Client: The target is a PilZ domain-containing protein from an Acidobacteriota bacterium: MHPGSVNLKSESPAHPTNKSDPDRRGATRYYFAAIAEIIDLDKPGELVSVTRDLSTSGCFVKTTTPFPTGTLVRIRITHSGAEFAAIGHVTANVTPTGMGIVFTEIESNDRAILEGWLADPLSNPPD

The starting nanobody, numbered sequentially rather than by an antibody scheme, is: QVQLVEYGGGSVQAGGYLRLSCVASGSLSSFKLVGWYRQAPGKERELVASILSSETAKYADSVKGRFTISRDNAKNTVYLQMNSLKPEDTAVYYCAAYSLSGSRAGYWGQGTQVTVSS

Modelled complex:
Amino acid sequence: MHPGSVNLKSESPAHPTNKSDPDRRGATRYYFAAIAEIIDLDKPGELVSVTRDLSTSGCFVKTTTPFPTGTLVRIRITHSGAEFAAIGHVTANVTPTGMGIVFTEIESNDRAILEGWLADPLSNPPD
Amino acid sequence: QVQLVEYGGGSVQAGGYLRLSCVASGSLSSFKLVGWYRQAPGKERELVASILSSETAKYADSVKGRFTISRDNAKNTVYLQMNSLKPEDTAVYYCAAYSLSGSRAGYWGQGTQVTVSS
Repeated sequence: MHPGSVNLKSESPAHPTNKSDPDRRGATRYYFAAIAEIIDLDKPGELVSVTRDLSTSGCFVKTTTPFPTGTLVRIRITHSGAEFAAIGHVTANVTPTGMGIVFTEIESNDRAILEGWLADPLSNPPD
Repeated sequence: QVQLVEYGGGSVQAGGYLRLSCVASGSLSSFKLVGWYRQAPGKERELVASILSSETAKYADSVKGRFTISRDNAKNTVYLQMNSLKPEDTAVYYCAAYSLSGSRAGYWGQGTQVTVSS
């Protein structure tokens, strides 16, 4: 089934939602698919999945087994041969299809990697 | 290598108090998160309290208002003040520290027993 087929008139490719849906924390959010390892620090456990979107302050991770809101996590995102890691927590944005994560502790090198991904036209082409 | 050692466990009656200490052999300030976990017999290990390098603390719902976590980086020590203890708090308490760089595995102490009798 092709969900994108439902909008027929100006058939848009998957647009970055962040161009028209600003983060309440002020960060621009981009559609961004990357492998994410999420470690539950409240109740030891691991989830490996793919992000739906990413900003400098957080991401949304696709999963049918989201962690509860407020769960403290360590997240590692891999893209283009580089790795980003942060401490964060699961936001109130928890749905049957995924969960939002806000990053709360990021080292300078990891912040530079993340910002480079989001600014790179090849990784996040402008519409 | 960083080693963590827990101190201050013991037996107390319900309503009593204990203060646990977690002493690190290396610089505690290099860890983004330090936490206290506990494991009761036959149960999974669970977070009790954690403190970030920013000193923001988080508590399990079952201990909010009764337990306080704090850190003293100068002494490489993290404390857990446990007030109004209940028999349900009986467990082995572990200190753990996590960093973002290098290994993703946490560093864990060997644990200290806390027993609360009714």

How does it sit?

Consultant: All structures and binding effects here are computed, not measured. The binder lies across the target's strands and a neighbouring loop. In CDR3, Leu100 rests on target Arg74, Ala85, Ala86, Ile87 and Glu107, and Tyr98 on Leu41. CDR2 reaches target Glu105 and Asp42, while framework Tyr37 and Leu47 hydrogen-bond to the loop's backbone.

Client: Binder Leu52, in CDR2, grazes target Ile87, Thr104 and Glu105. How does the L52F mutant bind compared with the start?

Consultant: It is predicted to bind more weakly. No reliable pose emerges; perhaps a rigid ring is too bulky for this edge.

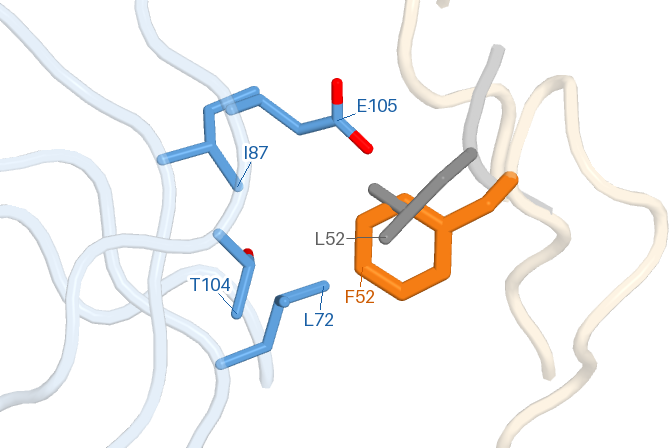
L52F near target Leu72, Ile87, Thr104 and Glu105, with the old side chain gray, the new one orange and target residues blue. Throughout, dashed lines are the polar contacts of just the one model drawn; the text follows the consensus of the predictions, so the two can differ.

Client: Binder Lys58, in CDR2, forms a salt bridge with target Asp42 and hydrogen-bonds to Gly70's backbone. Ser101, in CDR3, has no steady partner. What is expected of K58S with S101D?

Consultant: Binding is likely impaired, and the placement is uncertain. Serine cannot supply lysine's charge or reach, though either change could be responsible.

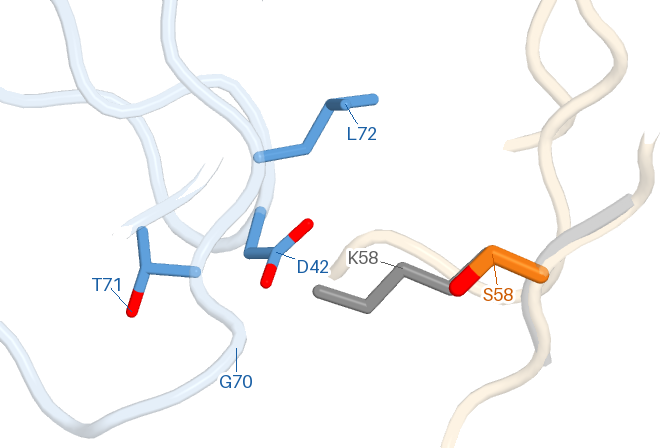
K58S, overlaid on the earlier pose, near target Asp42, Gly70, Thr71 and Leu72.

Client: Binder Arg104, in CDR3, pairs with target Glu37 and bonds through its backbone to Arg74, but lies near the like-charged Arg76. Is R104D stronger, weaker or unchanged?

Consultant: Much stronger in the prediction, so it becomes the running best. Asp104 only brushes Arg74, but binder Lys32 gains a salt bridge to Glu105, and both Lys32 and Leu52 settle against Ile87. Removing a positive charge beside the target's arginines probably lets the binder seat better.

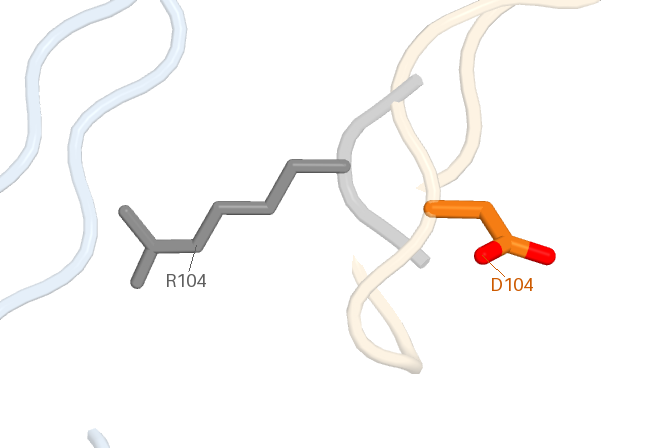
R104D, with the old binder overlaid on the new pose and no target residue close enough to draw.

Client: Binder Tyr98 leans on target Leu41, and Asp104 skims Arg74. Which binds more strongly, the Y98V and D104N mutant or the running best?

Consultant: The running best, as modelled. Val98 meets Arg74 instead of Leu41, Asn104 has no steady partner, and the bridge from binder Lys32 to Glu105 disappears. Losing either the ring or the negative charge could explain it.

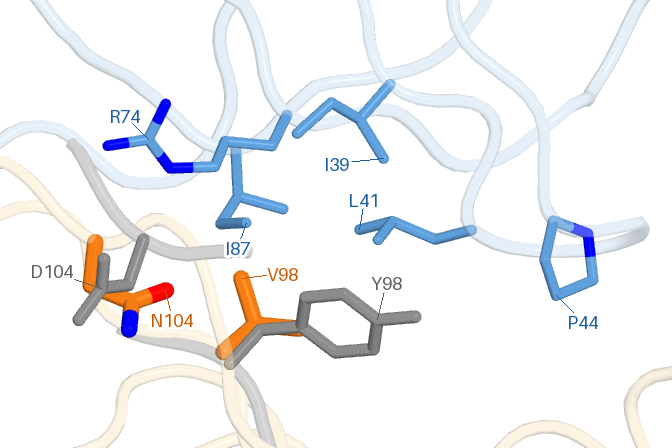
Y98V and D104N with target Ile39, Leu41, Pro44, Arg74 and Ile87.

Client: Binder Ser99 bonds through its backbone to target Arg74, and Leu100 covers the patch around Ala85 and Ile87. How does binding compare after S99Y and L100M?

Consultant: It is predicted to be far worse, without a dependable pose. These neighbours both sit in the contact area, and this mutant cannot separate their effects.

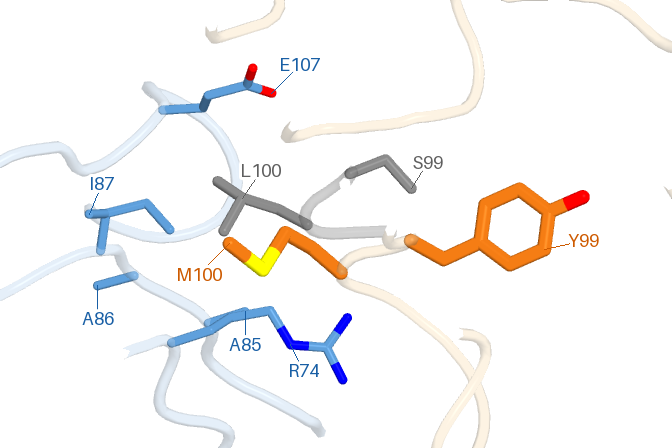
S99Y and L100M with target Arg74, Ala85, Ala86, Ile87 and Glu107.

Client: Binder Ser103, in CDR3, just reaches target Arg76. Does S103G, with L100M on that same patch, weaken binding?

Consultant: Yes, greatly, by the prediction, and no clear pose forms. Glycine may loosen the loop, but suspicion also falls on the recurring methionine.

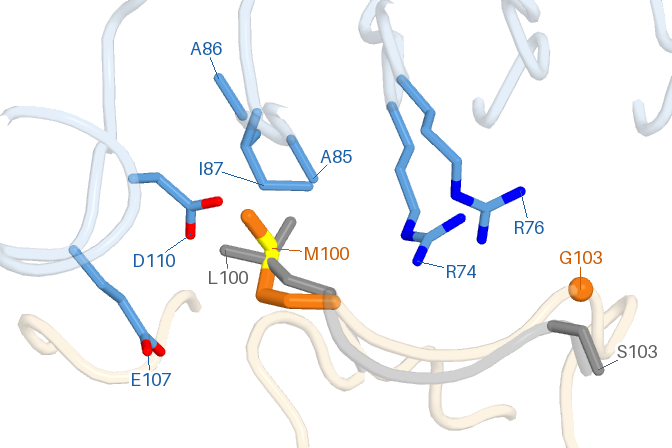
L100M and S103G near target Arg74, Arg76, Ala85, Ile87 and Glu107.

Client: How does L100M alone bind, replacing the leucine against target Ala85, Ala86 and Ile87?

Consultant: Far more weakly than the running best, in the model, again with no settled pose. This change could account for both preceding losses. In this loop, flexible methionine may hold the patch less firmly than branched leucine.

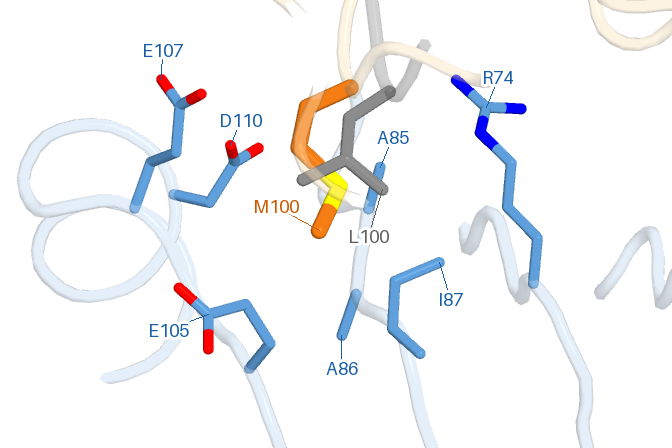
L100M beside target Arg74, Ala85, Ala86, Ile87 and Glu107.

Client: What is expected when that same binder leucine is shortened by L100V?

Consultant: Binding is likely much impaired, and the pose is unresolved. Valine is hydrophobic too, but probably too short to span the patch.

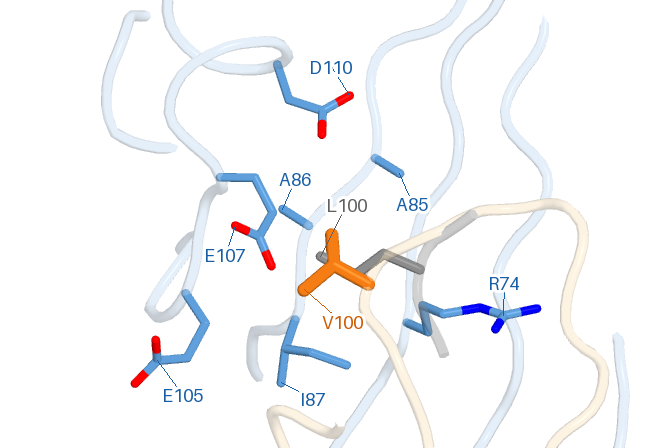
L100V beside target Arg74, Ala85, Ala86, Ile87 and Glu107.

Client: Where does Y98M with L100F fall: stronger, weaker or unchanged? It replaces the binder residues on target Leu41 and the Ala85 patch.

Consultant: Much weaker, as computed, with no trustworthy placement. Both positions stay hydrophobic, so shape may matter, though I cannot single out either change.

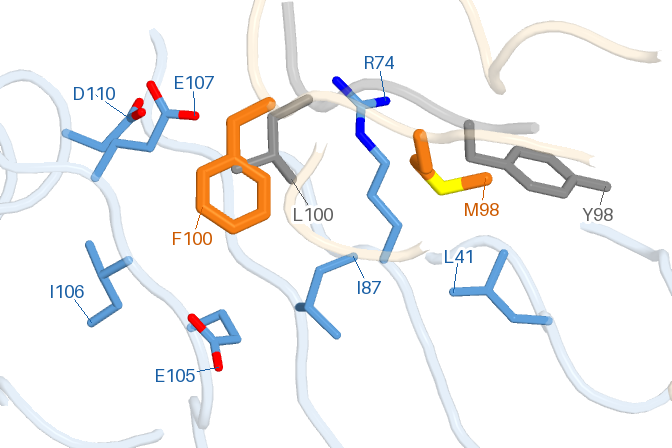
Y98M and L100F with target Leu41, Arg74, Ile87, Glu105 and Glu107.

Client: Binder Ser50, at the start of CDR2, lightly touches target Leu72, as Ser103 does Arg76. How does S50Y with S103R rank?

Consultant: The running best is predicted to bind more strongly. Tyr50 lies against Leu72, but Arg103 brings positive charge near Arg76. Binder Leu52 also leaves Ile87, and Lys58 loses its bond to Gly70. Repulsion or crowding may outweigh the added packing.

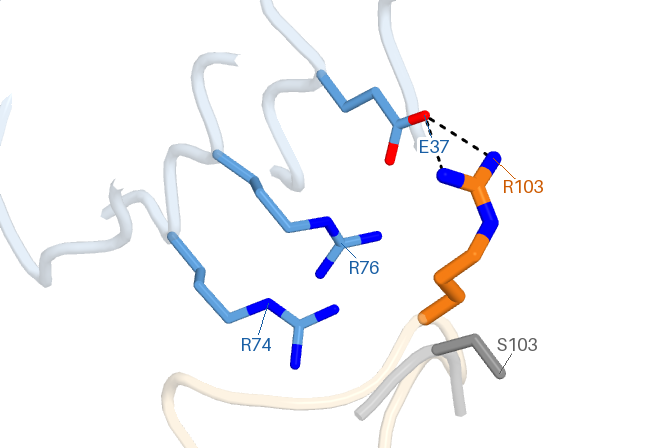
S103R near target Glu37, Arg74 and Arg76.

Client: How does binding compare after S50I and Y98Q, at the binder positions facing target Leu72 and Leu41?

Consultant: It is modelled as far worse. Ile50 and Lys58 press on Leu72, and Gln98 hydrogen-bonds to Arg74, but binder Leu33 comes off Leu72 and Lys32 off Glu105. The new contacts seem a poor trade for the old ones.

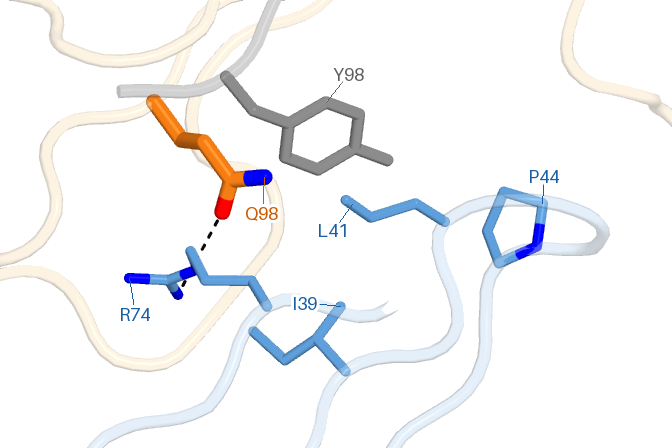
Y98Q with target Ile39, Leu41, Pro44 and Arg74.

Client: Binder Gly102, in CDR3, makes a backbone hydrogen bond to target Arg76. Does G102Y weaken binding when combined with S50D, beside Leu72?

Consultant: Yes, a large loss is predicted, with no convincing pose. Tyrosine may not fit where glycine approaches the strand, or aspartate may be unwelcome against hydrophobic Leu72.

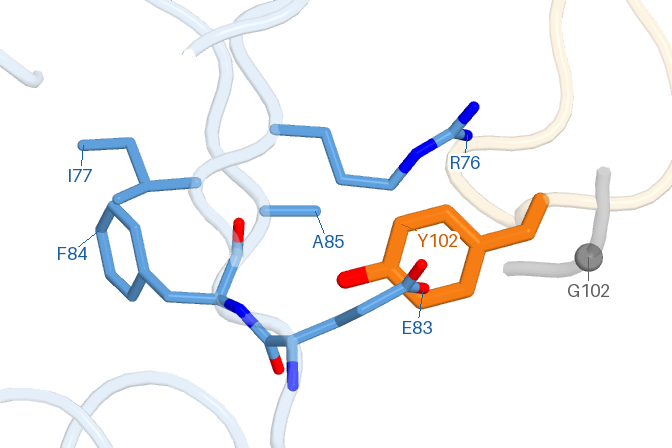
G102Y, overlaid on the earlier pose, near target Arg76, Ile77, Glu83, Phe84 and Ala85.

Client: Binder Lys32, in CDR1, rests on target Ile87 and bridges to Glu105 and Glu107, while Ser103 grazes Arg76. How does K32S with S103T bind?

Consultant: It is expected to bind far more weakly, and its position is undetermined. Losing the charge that complements those glutamates is a plausible cause, although Thr103 may contribute.

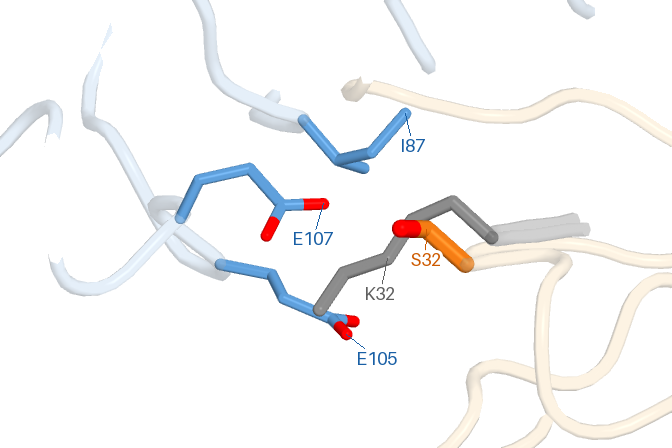
K32S near target Ile87, Glu105 and Glu107.

Client: What is expected of L100M with S101R? Binder Leu100 still covers the Ala85 patch, and Ser101 has no steady contact.

Consultant: Binding is likely improved, and both changes join the running best. Met100 keeps most of the patch. Arg101 forms salt bridges with target Glu83 and Asp110, and hydrogen-bonds to Glu83's backbone and, through its own backbone, to Arg76. Binder Tyr98 gains Ile39, and Leu33 gains Leu41.

Since L100M alone does badly, the arginine makes the difference, probably by anchoring the loop. That does not show methionine to be better than leucine beside it.

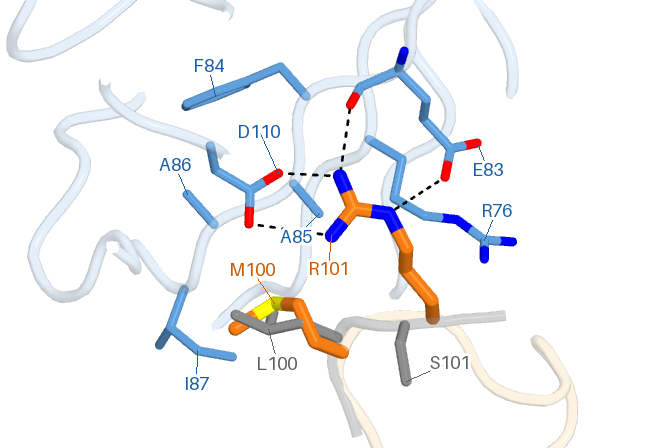
L100M and S101R with target Arg76, Glu83, Ala85, Ile87 and Asp110.

Client: Binder Tyr98 now lies on target Ile39 and Leu41. Is Y98T stronger, weaker or unchanged?

Consultant: Much weaker, according to the model. Thr98 only skims Leu41 and Arg74, binder Leu33 loses Leu41, and Arg101 loses its bond to Arg76. A large ring seems to fill this hydrophobic spot best, consistent with the valine, methionine and glutamine mutants.

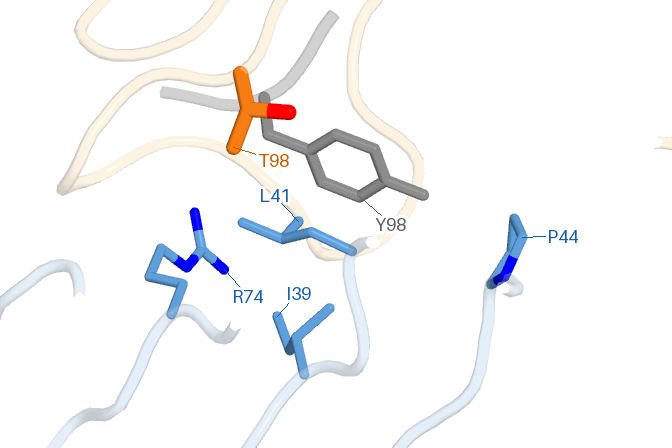
Y98T with target Ile39, Leu41, Pro44 and Arg74.

Client: Binder Ser99 holds target Arg74 through its backbone, and Ser103 now brushes that arginine. Which ranks higher, S99Y with S103V or the running best?

Consultant: The mutant appears stronger in the prediction, so both changes are kept. Tyr99 retains the backbone bond and Val103 remains peripheral, while binder Arg101 and Gly102 lose backbone bonds to Arg76 and Arg74, respectively. The contacts do not explain the gain, and neither change can take the credit alone.

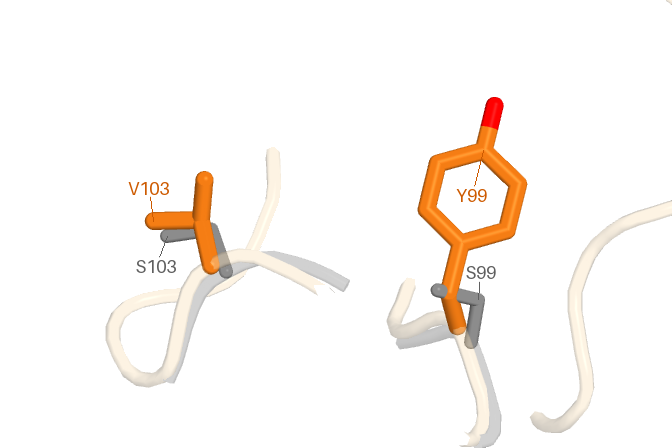
S99Y and S103V, with no target residue close enough to draw.

Client: Binder Met100 sits on target Ala85, Ala86 and Ile87. How does binding compare after M100V?

Consultant: It is predicted to be far worse, with no reliable pose. Even with Arg101 alongside, valine seems too short for this patch.

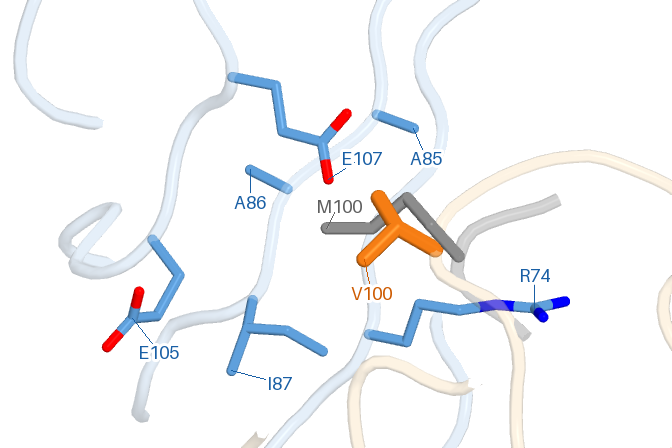
M100V beside target Arg74, Ala85, Ala86, Ile87 and Glu105.

Client: Which design is best overall?

Consultant: The one carrying S99Y, L100M, S101R, S103V and R104D. It is predicted to bind far better than the start, with a confidently modelled interface. Its sequence is: QVQLVEYGGGSVQAGGYLRLSCVASGSLSSFKLVGWYRQAPGKERELVASILSSETAKYADSVKGRFTISRDNAKNTVYLQMNSLKPEDTAVYYCAAYYMRGVDAGYWGQGTQVTVSS

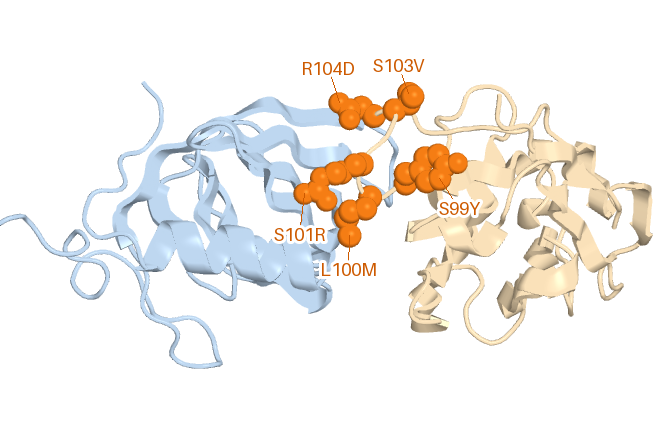
The final complex, with the target pale blue, the binder pale orange and side chains that differ from the start as orange spheres.

Client: What does this target want from a binder?

Consultant: The predictions favor hydrophobic packing flanked by matched charges. Binder position 98 suits tyrosine, on target Ile39 and Leu41. Position 100, over Ala85, Ala86 and Ile87, suits leucine, or methionine when Arg101 is there to reach Glu83 and Asp110. Position 104 favors aspartate, which in the final model pairs with target Arg74 and Arg76 despite nearby Glu37 and Glu46.

Around that core, the favored design keeps binder Lys32 against Glu105, Leu52 on Ile87 and Lys58 against Asp42. It also retains the backbone bond from position 99 to Arg74 and the framework's hold on the Leu41 to Pro44 loop.

The predictions disfavor smaller residues at binder position 98, valine at 100, phenylalanine at 52 and arginine at 104. Arginine at 103, replacing Ser50 or Gly102, and removing either lysine also look risky, though that evidence comes only from paired changes.